# Interface changes in a minibinder for barrier-to-autointegration factor 1

The target was barrier-to-autointegration factor 1 from Bdelloidea.

Target sequence: MSSSTTQKFREFMAEPIGDKSIRDVPGIGDVLGTKLSEAGYERAYTLFGKYLLCDKDVEQFQDWIQTQCGANSHQAKSAAQAFADWAEAFI

Starting binder sequence: MDEELRKKFLKVIEEAKEEYLERVKKSGKSPEVVNRLRKQGIRKAIEKMKEIIPDPSNMAYIKLFAEAVLKLLEEMDEAYDEIIEEIENQ

In silico complex, binder last:
Amino acid sequence: MSSSTTQKFREFMAEPIGDKSIRDVPGIGDVLGTKLSEAGYERAYTLFGKYLLCDKDVEQFQDWIQTQCGANSHQAKSAAQAFADWAEAFI
Amino acid sequence: MDEELRKKFLKVIEEAKEEYLERVKKSGKSPEVVNRLRKQGIRKAIEKMKEIIPDPSNMAYIKLFAEAVLKLLEEMDEAYDEIIEEIENQ
């Protein structure tokens, strides 16, 4: 099953990013969300902006998020994939 | 907050919407073409906004860019929806 079939992924994909919390991003729970919020990423859209600034190098975004908040490789991949899927659908 | 950067982003958004509407007028106006032009316009505008960010590692600039992207998507979606309604009424 791809990560896009989980309830969290389905909910993320069903709406504009808008006011979604950083904790609504697949792979980002309470612990990682707190660390990202402390770095200034309180909303999903802010992290999406960071993803877009790294879009030529998805590995760069994944490495950055692992360093920034301690995400493991699976969590980083989930967040990157969610943004990639959202971008494919909407831009 | 850098008001000059915000103004530059808003200008990019406005120009993207104007260009999109012009390209649609000159197209066959099928739903597929209208959506393709919307996505092309969004991607072009995002690249323009990335080019004018003075320091892409600066959190304040990242926030302004992210806000501009949201507004761009909203503006282009609104234009797209109006065009699709016109097509469905023909």
């Amino acid at each position: 099953m791809s990560s896009s079939t989980t309830q969290k992924f389905r909910e993320f994909m069903a709406e504009p990013i808008g006011d979604k919390s950083i904790r609504d991003v697949p792979g980002i729970g309470d612990v990682l969300g707190t660390k990202l919020s402390e770095a200034g990423y309180e909303r999903a859209y802010t992290l999406f902006g960071k993803y877009l600034l790294c879009d030529k190098d998805v590995e760069q975004f994944q490495d950055w998020i692992q360093t920034q908040c301690g995400a493991n490789s699976h969590q980083a991949k989930s967040a990157a994939q969610a943004f990639a899927d959202w971008a494919e659908a909407f831009i | 907050m850098d008001e000059e950067l915000r103004k530059k982003f808003l200008k990019v958004i406005e120009e993207a919407k104007e260009e999109y509407l012009e390209r649609v007028k000159k197209s066959g106006k099928s739903p597929e073409v209208v959506n393709r032009l919307r996505k092309q316009g969004i991607r072009k505008a995002i690249e323009k906004m990335k080019e004018i960010i003075p320091d892409p590692s600066n959190m304040a600039y990242i926030k302004l860019f992210a806000e501009a992207v949201l507004k761009l998507l909203e503006e282009m979606d609104e234009a797209y929806d109006e065009i699709i309604e016109e097509i469905e009424n023909q």

All structures and binding effects were computed, and would need confirming by experiment.

## Helix 3 around target Tyr45 and Trp86

In step 1, the variant carrying p.Ala66Gly and p.Leu70Asn was predicted to bind more strongly than the starting design and became the reference. Binder Leu70 had rested against target Tyr45; Asn70 kept that contact and added a hydrogen bond to the backbone of target Gly18. Binder Gly66 only grazed the Tyr45 ring that alanine had pressed against. The new bond, the room left by the missing methyl group, or both may have helped.

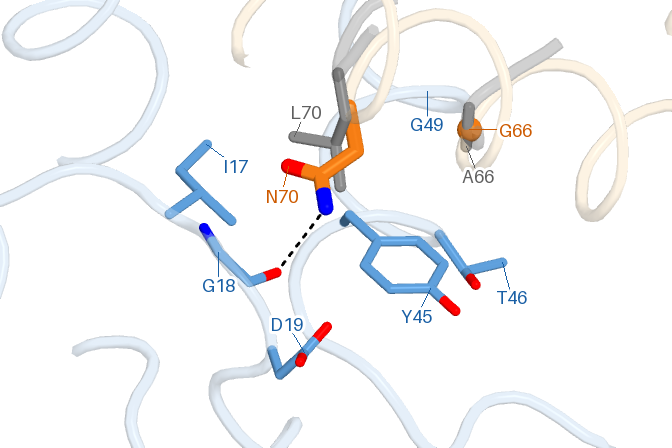
Changes p.Ala66Gly and p.Leu70Asn near target Gly18, Tyr45 and Gly49, with old side chains gray, new ones orange and target residues blue. In every panel, a dashed line is a polar contact in that particular model; the text counts only contacts that most of the models share.

Step 2 changed the binder by p.Leu73Tyr. Predicted binding was enhanced, and the change was carried forward. Leucine had contacted only target Trp86, whereas tyrosine also reached target Pro16, Phe90 and Ile91. The larger aromatic side chain probably covered this hydrophobic patch more completely.

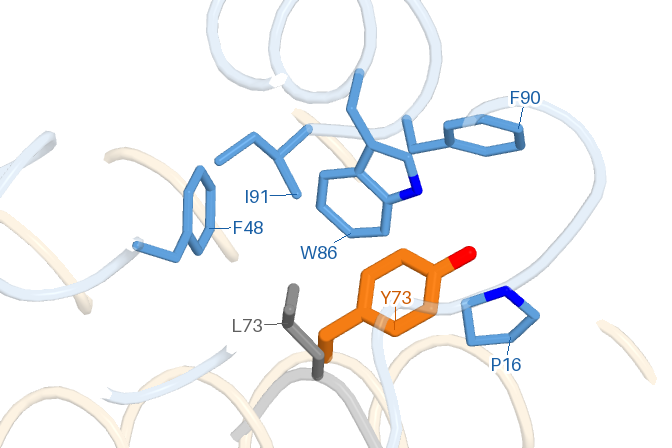
Change p.Leu73Tyr among target Pro16, Trp86, Phe90 and Ile91.

In step 3, the binder with p.Glu67Val was predicted to underperform the reference and was dropped. Both side chains lay against target Tyr45, so the contacts did not explain the loss. Valine branches at its β-carbon, which may have suited this site in the helix poorly.

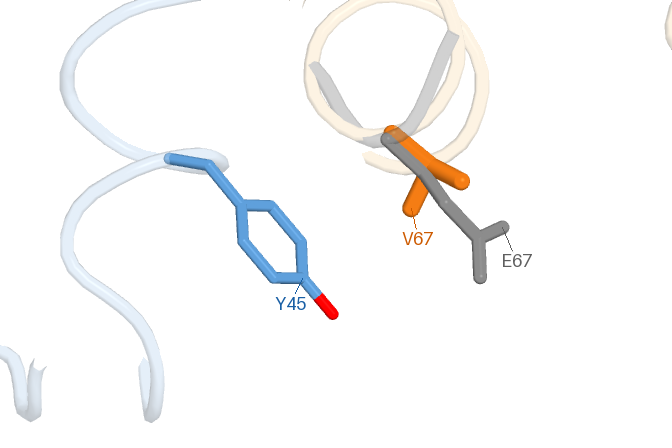
Change p.Glu67Val beside target Tyr45.

The step 4 variant, with p.Glu67Leu and p.Glu74Asp, was expected to bind about as strongly as the reference, which was retained. Binder Leu67 preserved the contact with target Tyr45, while Asp74 gave up a marginal approach to target Gly18. A negative charge at binder position 67 therefore appeared dispensable.

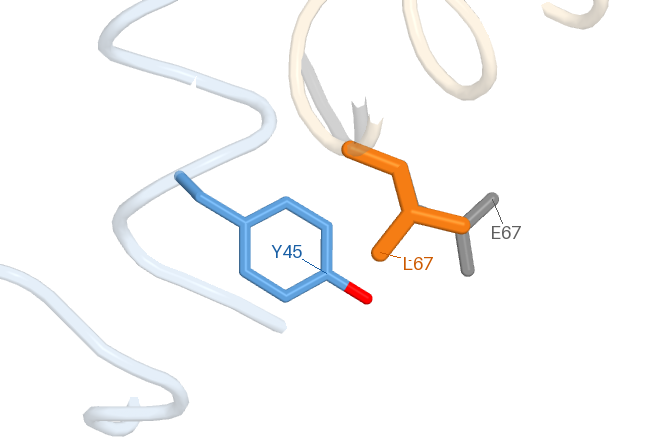
Change p.Glu67Leu beside target Tyr45.

Step 5 introduced p.Ile53Met and p.Glu67Ile. A large impairment of predicted binding followed, and neither was kept. In the binder's loop, Met53 engaged target Leu53 more fully than isoleucine had, and binder Ile67 still met target Tyr45, so the contacts offered no clear cause. β-branching at position 67 may again have been costly, but its effect could not be separated from that of the methionine.

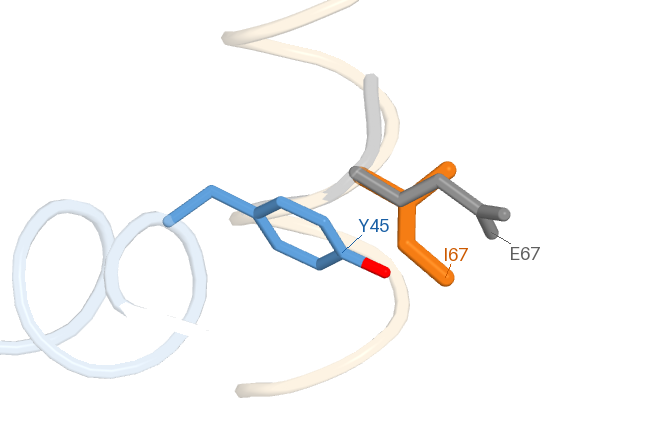
Change p.Glu67Ile beside target Tyr45.

In step 6, the binder with p.Arg43Tyr and p.Asn70Ile fell far below the reference in predicted binding and was discarded. Arg43, on binder helix 2, had hydrogen-bonded to the backbone of target Ile91, whereas tyrosine found no lasting contact. Binder Ile70 lay against target Ile17 and Tyr45, but its nonpolar side chain could not bond to target Gly18. Either missing hydrogen bond may have contributed.

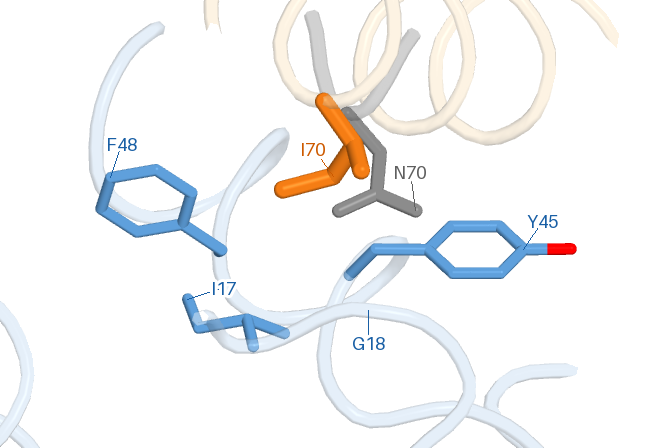
Change p.Asn70Ile near target Ile17, Gly18 and Tyr45.

## The surface at target Leu52 and Leu53

The p.Phe65Ile variant of step 7 was predicted to bind far less strongly than the reference and was set aside. Binder Phe65 had spanned Gly49, Leu52 and Leu53 on a target helix; isoleucine no longer reached Leu52. Hydrophobic character alone was apparently insufficient. A glycine leaves a shallow hollow in a helix surface, which a flat ring may have filled better.

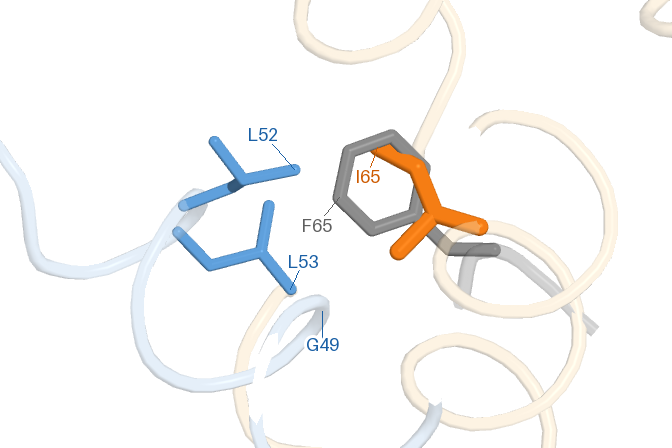
Change p.Phe65Ile facing target Gly49, Leu52 and Leu53.

Step 8 altered a binder loop by p.Pro56His. There was essentially no net effect on computed binding, and the reference stood. Histidine leaned on target Leu53 as proline had, suggesting that either ring could supply this contact.

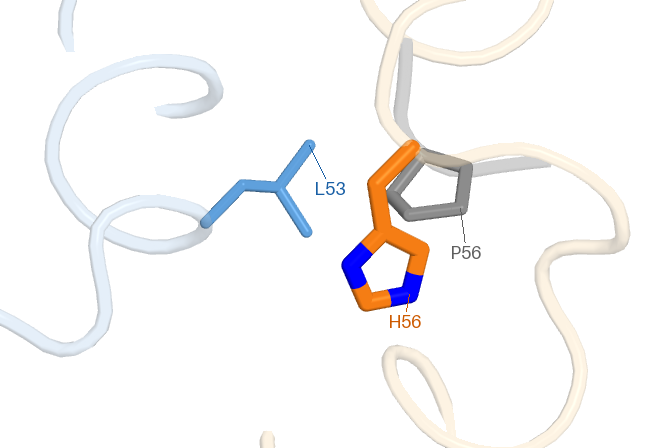
Change p.Pro56His beside target Leu53.

In step 9, the binder with p.Ile42Val and p.Phe65His underperformed the reference in the predictions and was not kept. Binder Val42 still touched target Ile91. His65, smaller and more polar than phenylalanine, lost target Leu52, and binder Lys50 lost both its packing and its hydrogen bond with that residue. This echoed step 7, although a contribution from valine could not be excluded.

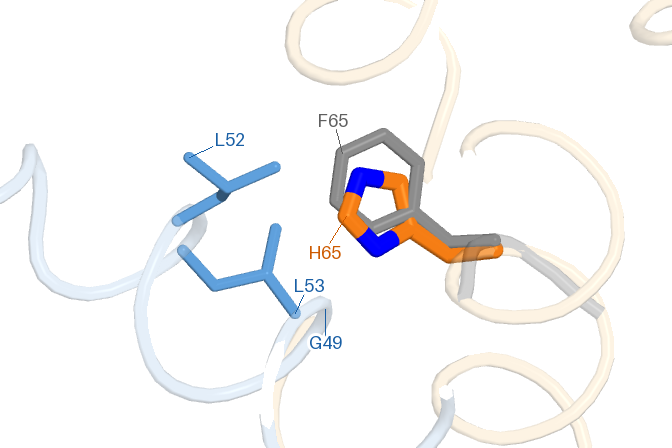
Change p.Phe65His facing target Gly49, Leu52 and Leu53.

## The edge near target Gly40, and outlying positions

The step 10 variant, with p.Met59Lys and p.Glu74Asn, was predicted to bind more strongly and became the reference. Binder Met59 had lain against target Gly40 and Tyr41; lysine kept the Tyr41 contact and hydrogen-bonded to the backbone of target Ala39. Binder Lys63 also gained a bond to the Gly40 backbone. Binder Asn74 brushed target Pro16 instead of Gly18. Exposed carbonyls at the end of a helix generally suit lysine, but neither change was tested alone.

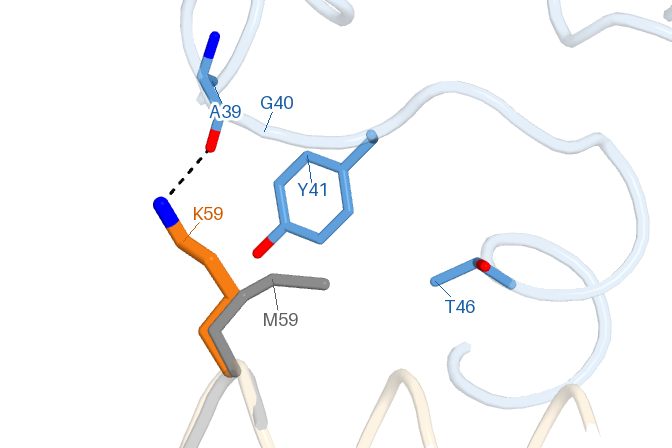
Change p.Met59Lys near target Ala39, Gly40 and Tyr41.

Step 11 changed the binder by p.Ser30Thr. Predicted binding showed no real net effect, so serine stayed. Neither residue at this loop position made sustained contact with the target, which probably left the added methyl group little to do.

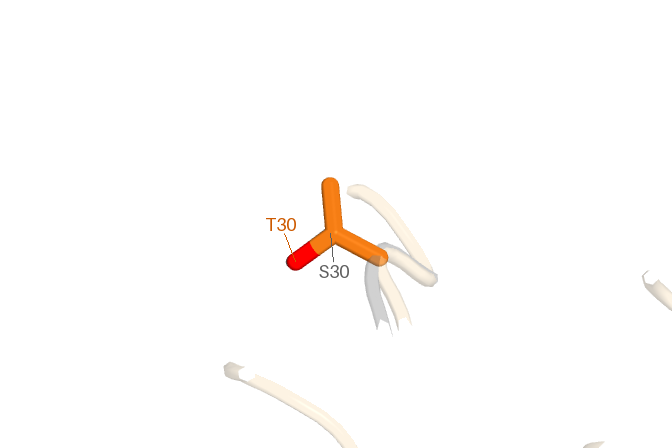
Change p.Ser30Thr, with no target residue near enough to be drawn.

In step 12, the binder with p.Arg43Tyr and p.Lys63Arg was predicted to underperform the reference by a wide margin and was rejected. Binder Arg63 reproduced the lysine's bond to the backbone of target Gly40 and its contact with target Thr46. Binder Tyr43 again lost the arginine's hold on target Ile91. That loss, shared with step 6, was the likelier cause, though it was never isolated.

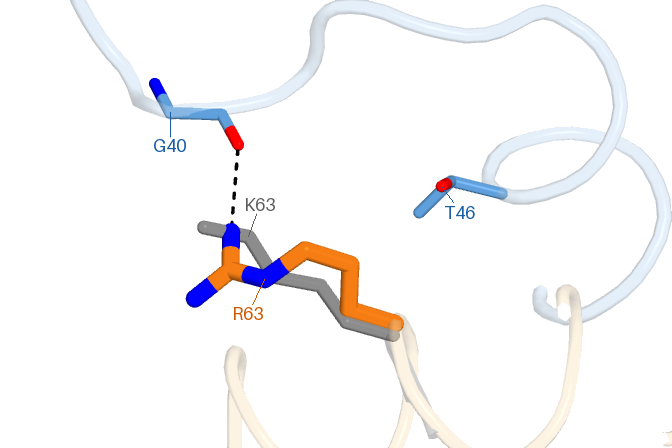
Change p.Lys63Arg near target Gly40 and Thr46.

The step 13 variant, with p.Lys59Thr and p.Asn70Pro, was expected to bind far less strongly than the reference and was dropped. Binder Thr59 hydrogen-bonded to target Tyr41 instead of Ala39, while Pro70 retained target Tyr45 but lost Gly18. Bonds from binder Lys39 and Lys63 to the target backbone also disappeared. Proline lacks a backbone amide hydrogen and may have distorted helix 3, which could account for such distant losses.

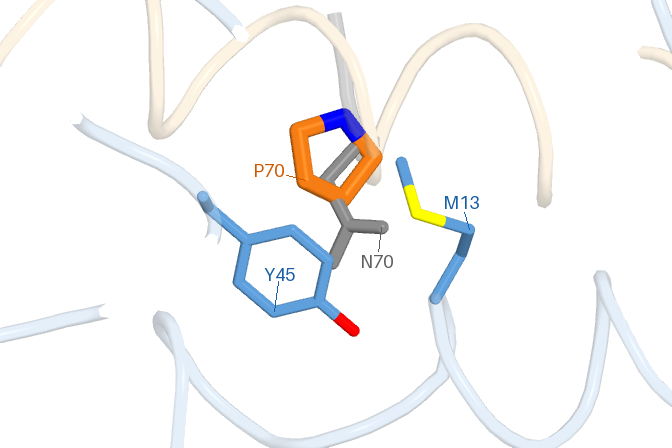
Change p.Asn70Pro near target Met13 and Tyr45, with the old binder overlaid on the new pose.

## Helix 2 at target Phe90 and Ile91

Step 14 introduced p.Lys39Trp and p.Ile46Val. Computed binding was severely impaired, and the reference remained. Binder Lys39 had bonded to the backbone of target Ala89 while lying along Phe90 and Ile91; tryptophan kept only Phe90. Binder Arg38 also lost its bond to target Phe90, and binder Tyr73 its contact with target Ile91. Binder position 46 made only glancing contact with either side chain, so the bulky indole was the more plausible, though unproven, cause.

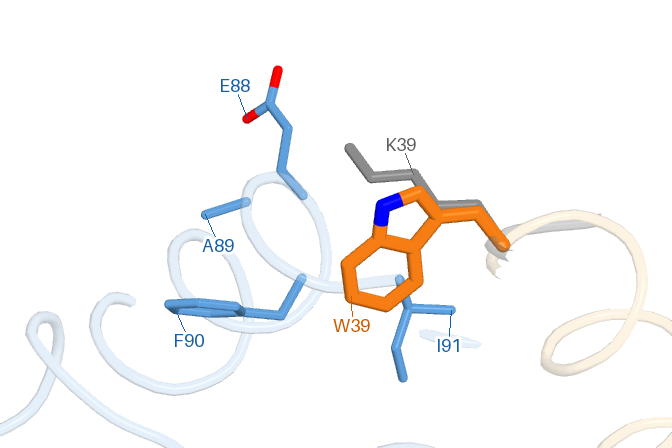
Change p.Lys39Trp near target Glu88, Ala89, Phe90 and Ile91.

## Along the face of helix 3

In step 15, the binder with p.Val12Ile and p.Lys59Leu roughly matched the reference in predicted binding and did not replace it. Binder position 12, on helix 1, stayed out of the interface. Binder Leu59 and Lys63 both rested on target Gly40, and the hydrogen bonds from these positions to the target backbone were gone. Packing may have compensated, suggesting that this edge accepted more than one chemistry.

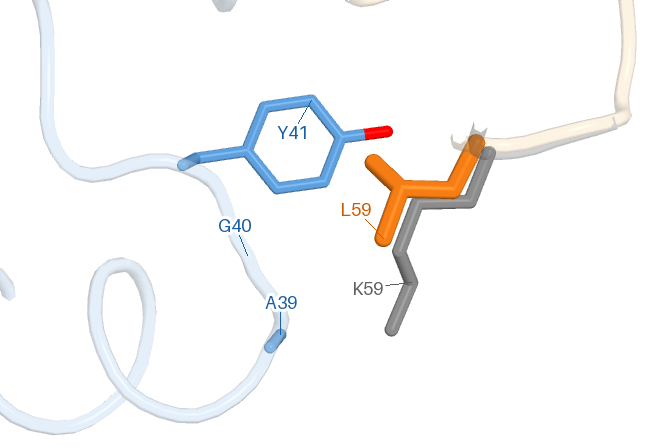
Change p.Lys59Leu near target Ala39, Gly40 and Tyr41.

The step 16 variant, with p.Ile53Trp and p.Gly66Ala, was predicted to bind much less strongly than the reference and was discarded. Binder Trp53 lost isoleucine's faint contact with target Leu53. The restored Ala66 pressed on target Tyr45 and Thr46, while binder Lys63, Val69 and Asn70 lost packing against target Thr46, Phe48 and Gly18, respectively. The methyl group may have held helix 3 away from the target, although tryptophan could also have been responsible.

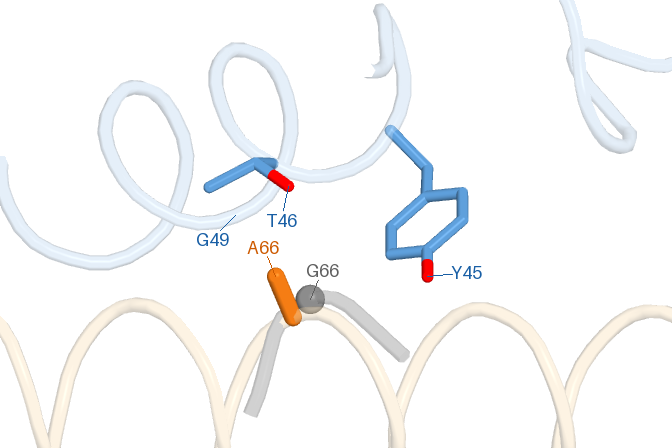
Change p.Gly66Ala near target Tyr45, Thr46 and Gly49.

Step 17 changed the binder by p.Glu67Ala and p.Val69Thr. Little net effect on modelled binding followed, and neither was adopted. Binder Ala67 still met target Tyr45, and Thr69, similar in shape to valine, preserved the contacts with target Phe48 and Leu52. Binder position 67 thus seemed not to require a long side chain.

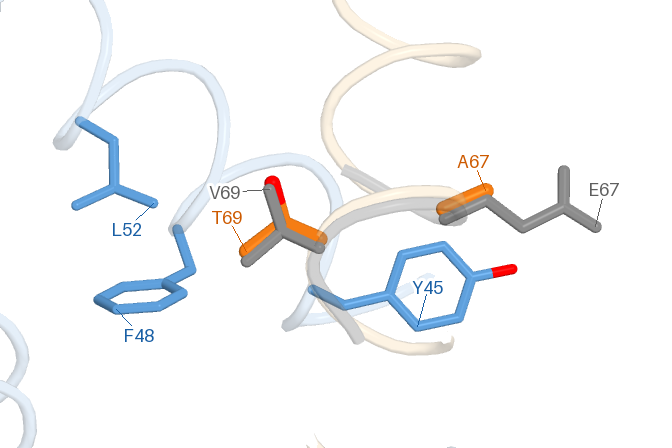
Changes p.Glu67Ala and p.Val69Thr near target Tyr45, Phe48 and Leu52.

In step 18, the binder with p.Phe65Tyr and p.Asn70Phe trailed far behind the reference in predicted binding and was rejected. Binder Tyr65 lost target Leu52 despite differing only by a hydroxyl group. Binder Phe70 still covered target Gly18 and Tyr45 but could not supply the asparagine's hydrogen bond. Both losses had accompanied earlier declines, and either could have mattered here.

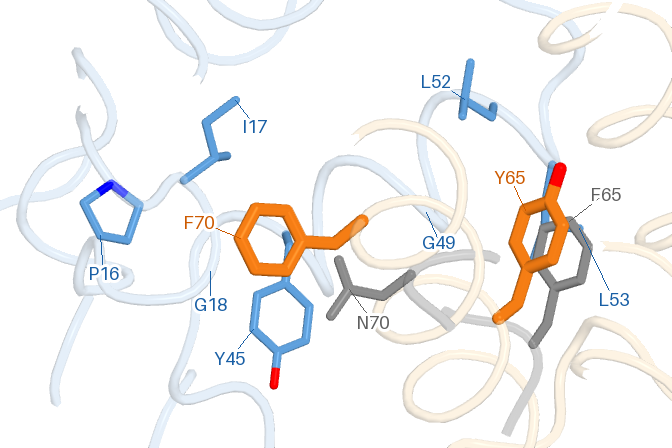
Changes p.Phe65Tyr and p.Asn70Phe near target Gly18, Tyr45, Gly49, Leu52 and Leu53.

The step 19 variant, with p.Lys59Tyr and p.Phe65Met, was expected to bind less strongly than the reference and was not kept. Binder Tyr59 bonded to the backbone of target Gly40 rather than Ala39, while binder Lys63 lost its own bond to Gly40. Met65, like every other replacement for binder Phe65, held target Gly49 and Leu53 but missed Leu52. The share of each change remained unresolved.

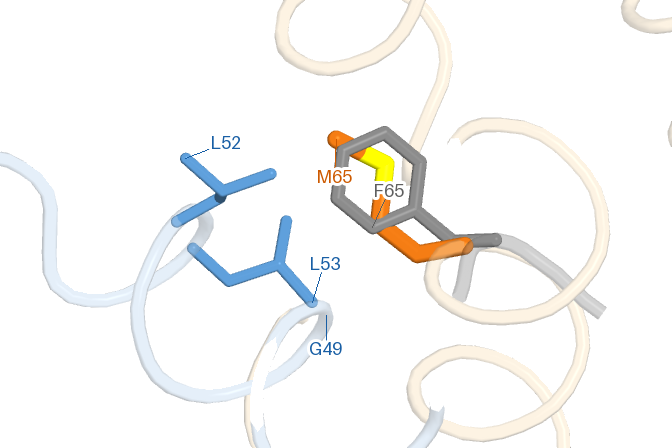
Change p.Phe65Met facing target Gly49, Leu52 and Leu53.

## The interface as a whole

The best design overall came from step 10 and carried p.Met59Lys, p.Ala66Gly, p.Leu70Asn, p.Leu73Tyr and p.Glu74Asn. It was predicted to bind far better than the starting design, and its interface was modelled with confidence.

Final binder sequence: MDEELRKKFLKVIEEAKEEYLERVKKSGKSPEVVNRLRKQGIRKAIEKMKEIIPDPSNKAYIKLFGEAVNKLYNEMDEAYDEIIEEIENQ

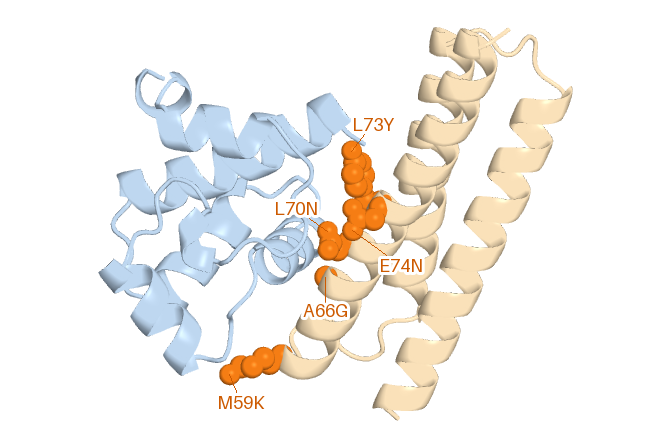
The final complex, with the target pale blue, the binder pale orange and side chains that differ from the start as orange spheres.

The predictions favored closely fitted hydrophobic contacts flanked by hydrogen bonds to the target backbone. The clearest evidence, from single changes, supported binder Phe65 across target Gly49, Leu52 and Leu53, and binder Tyr73 against target Pro16, Trp86, Phe90 and Ile91. Paired changes pointed to glycine at binder position 66 for close approach, asparagine at 70 for bonding to target Gly18, and long hydrogen-bond donors, Lys39 and Arg43, for the backbone of target Ala89 and Ile91.

The predictions left some freedom elsewhere in the binder: lysine or leucine at 59, proline or histidine at 56, valine or threonine at 69, and glutamate, leucine or alanine at 67. They argued against replacing Phe65 or placing a β-branched residue at 67. On the less direct evidence of paired changes, they also disfavored bulky aromatics at 39 and 43, larger side chains at 53 and 66, and proline or other nonpolar residues at 70.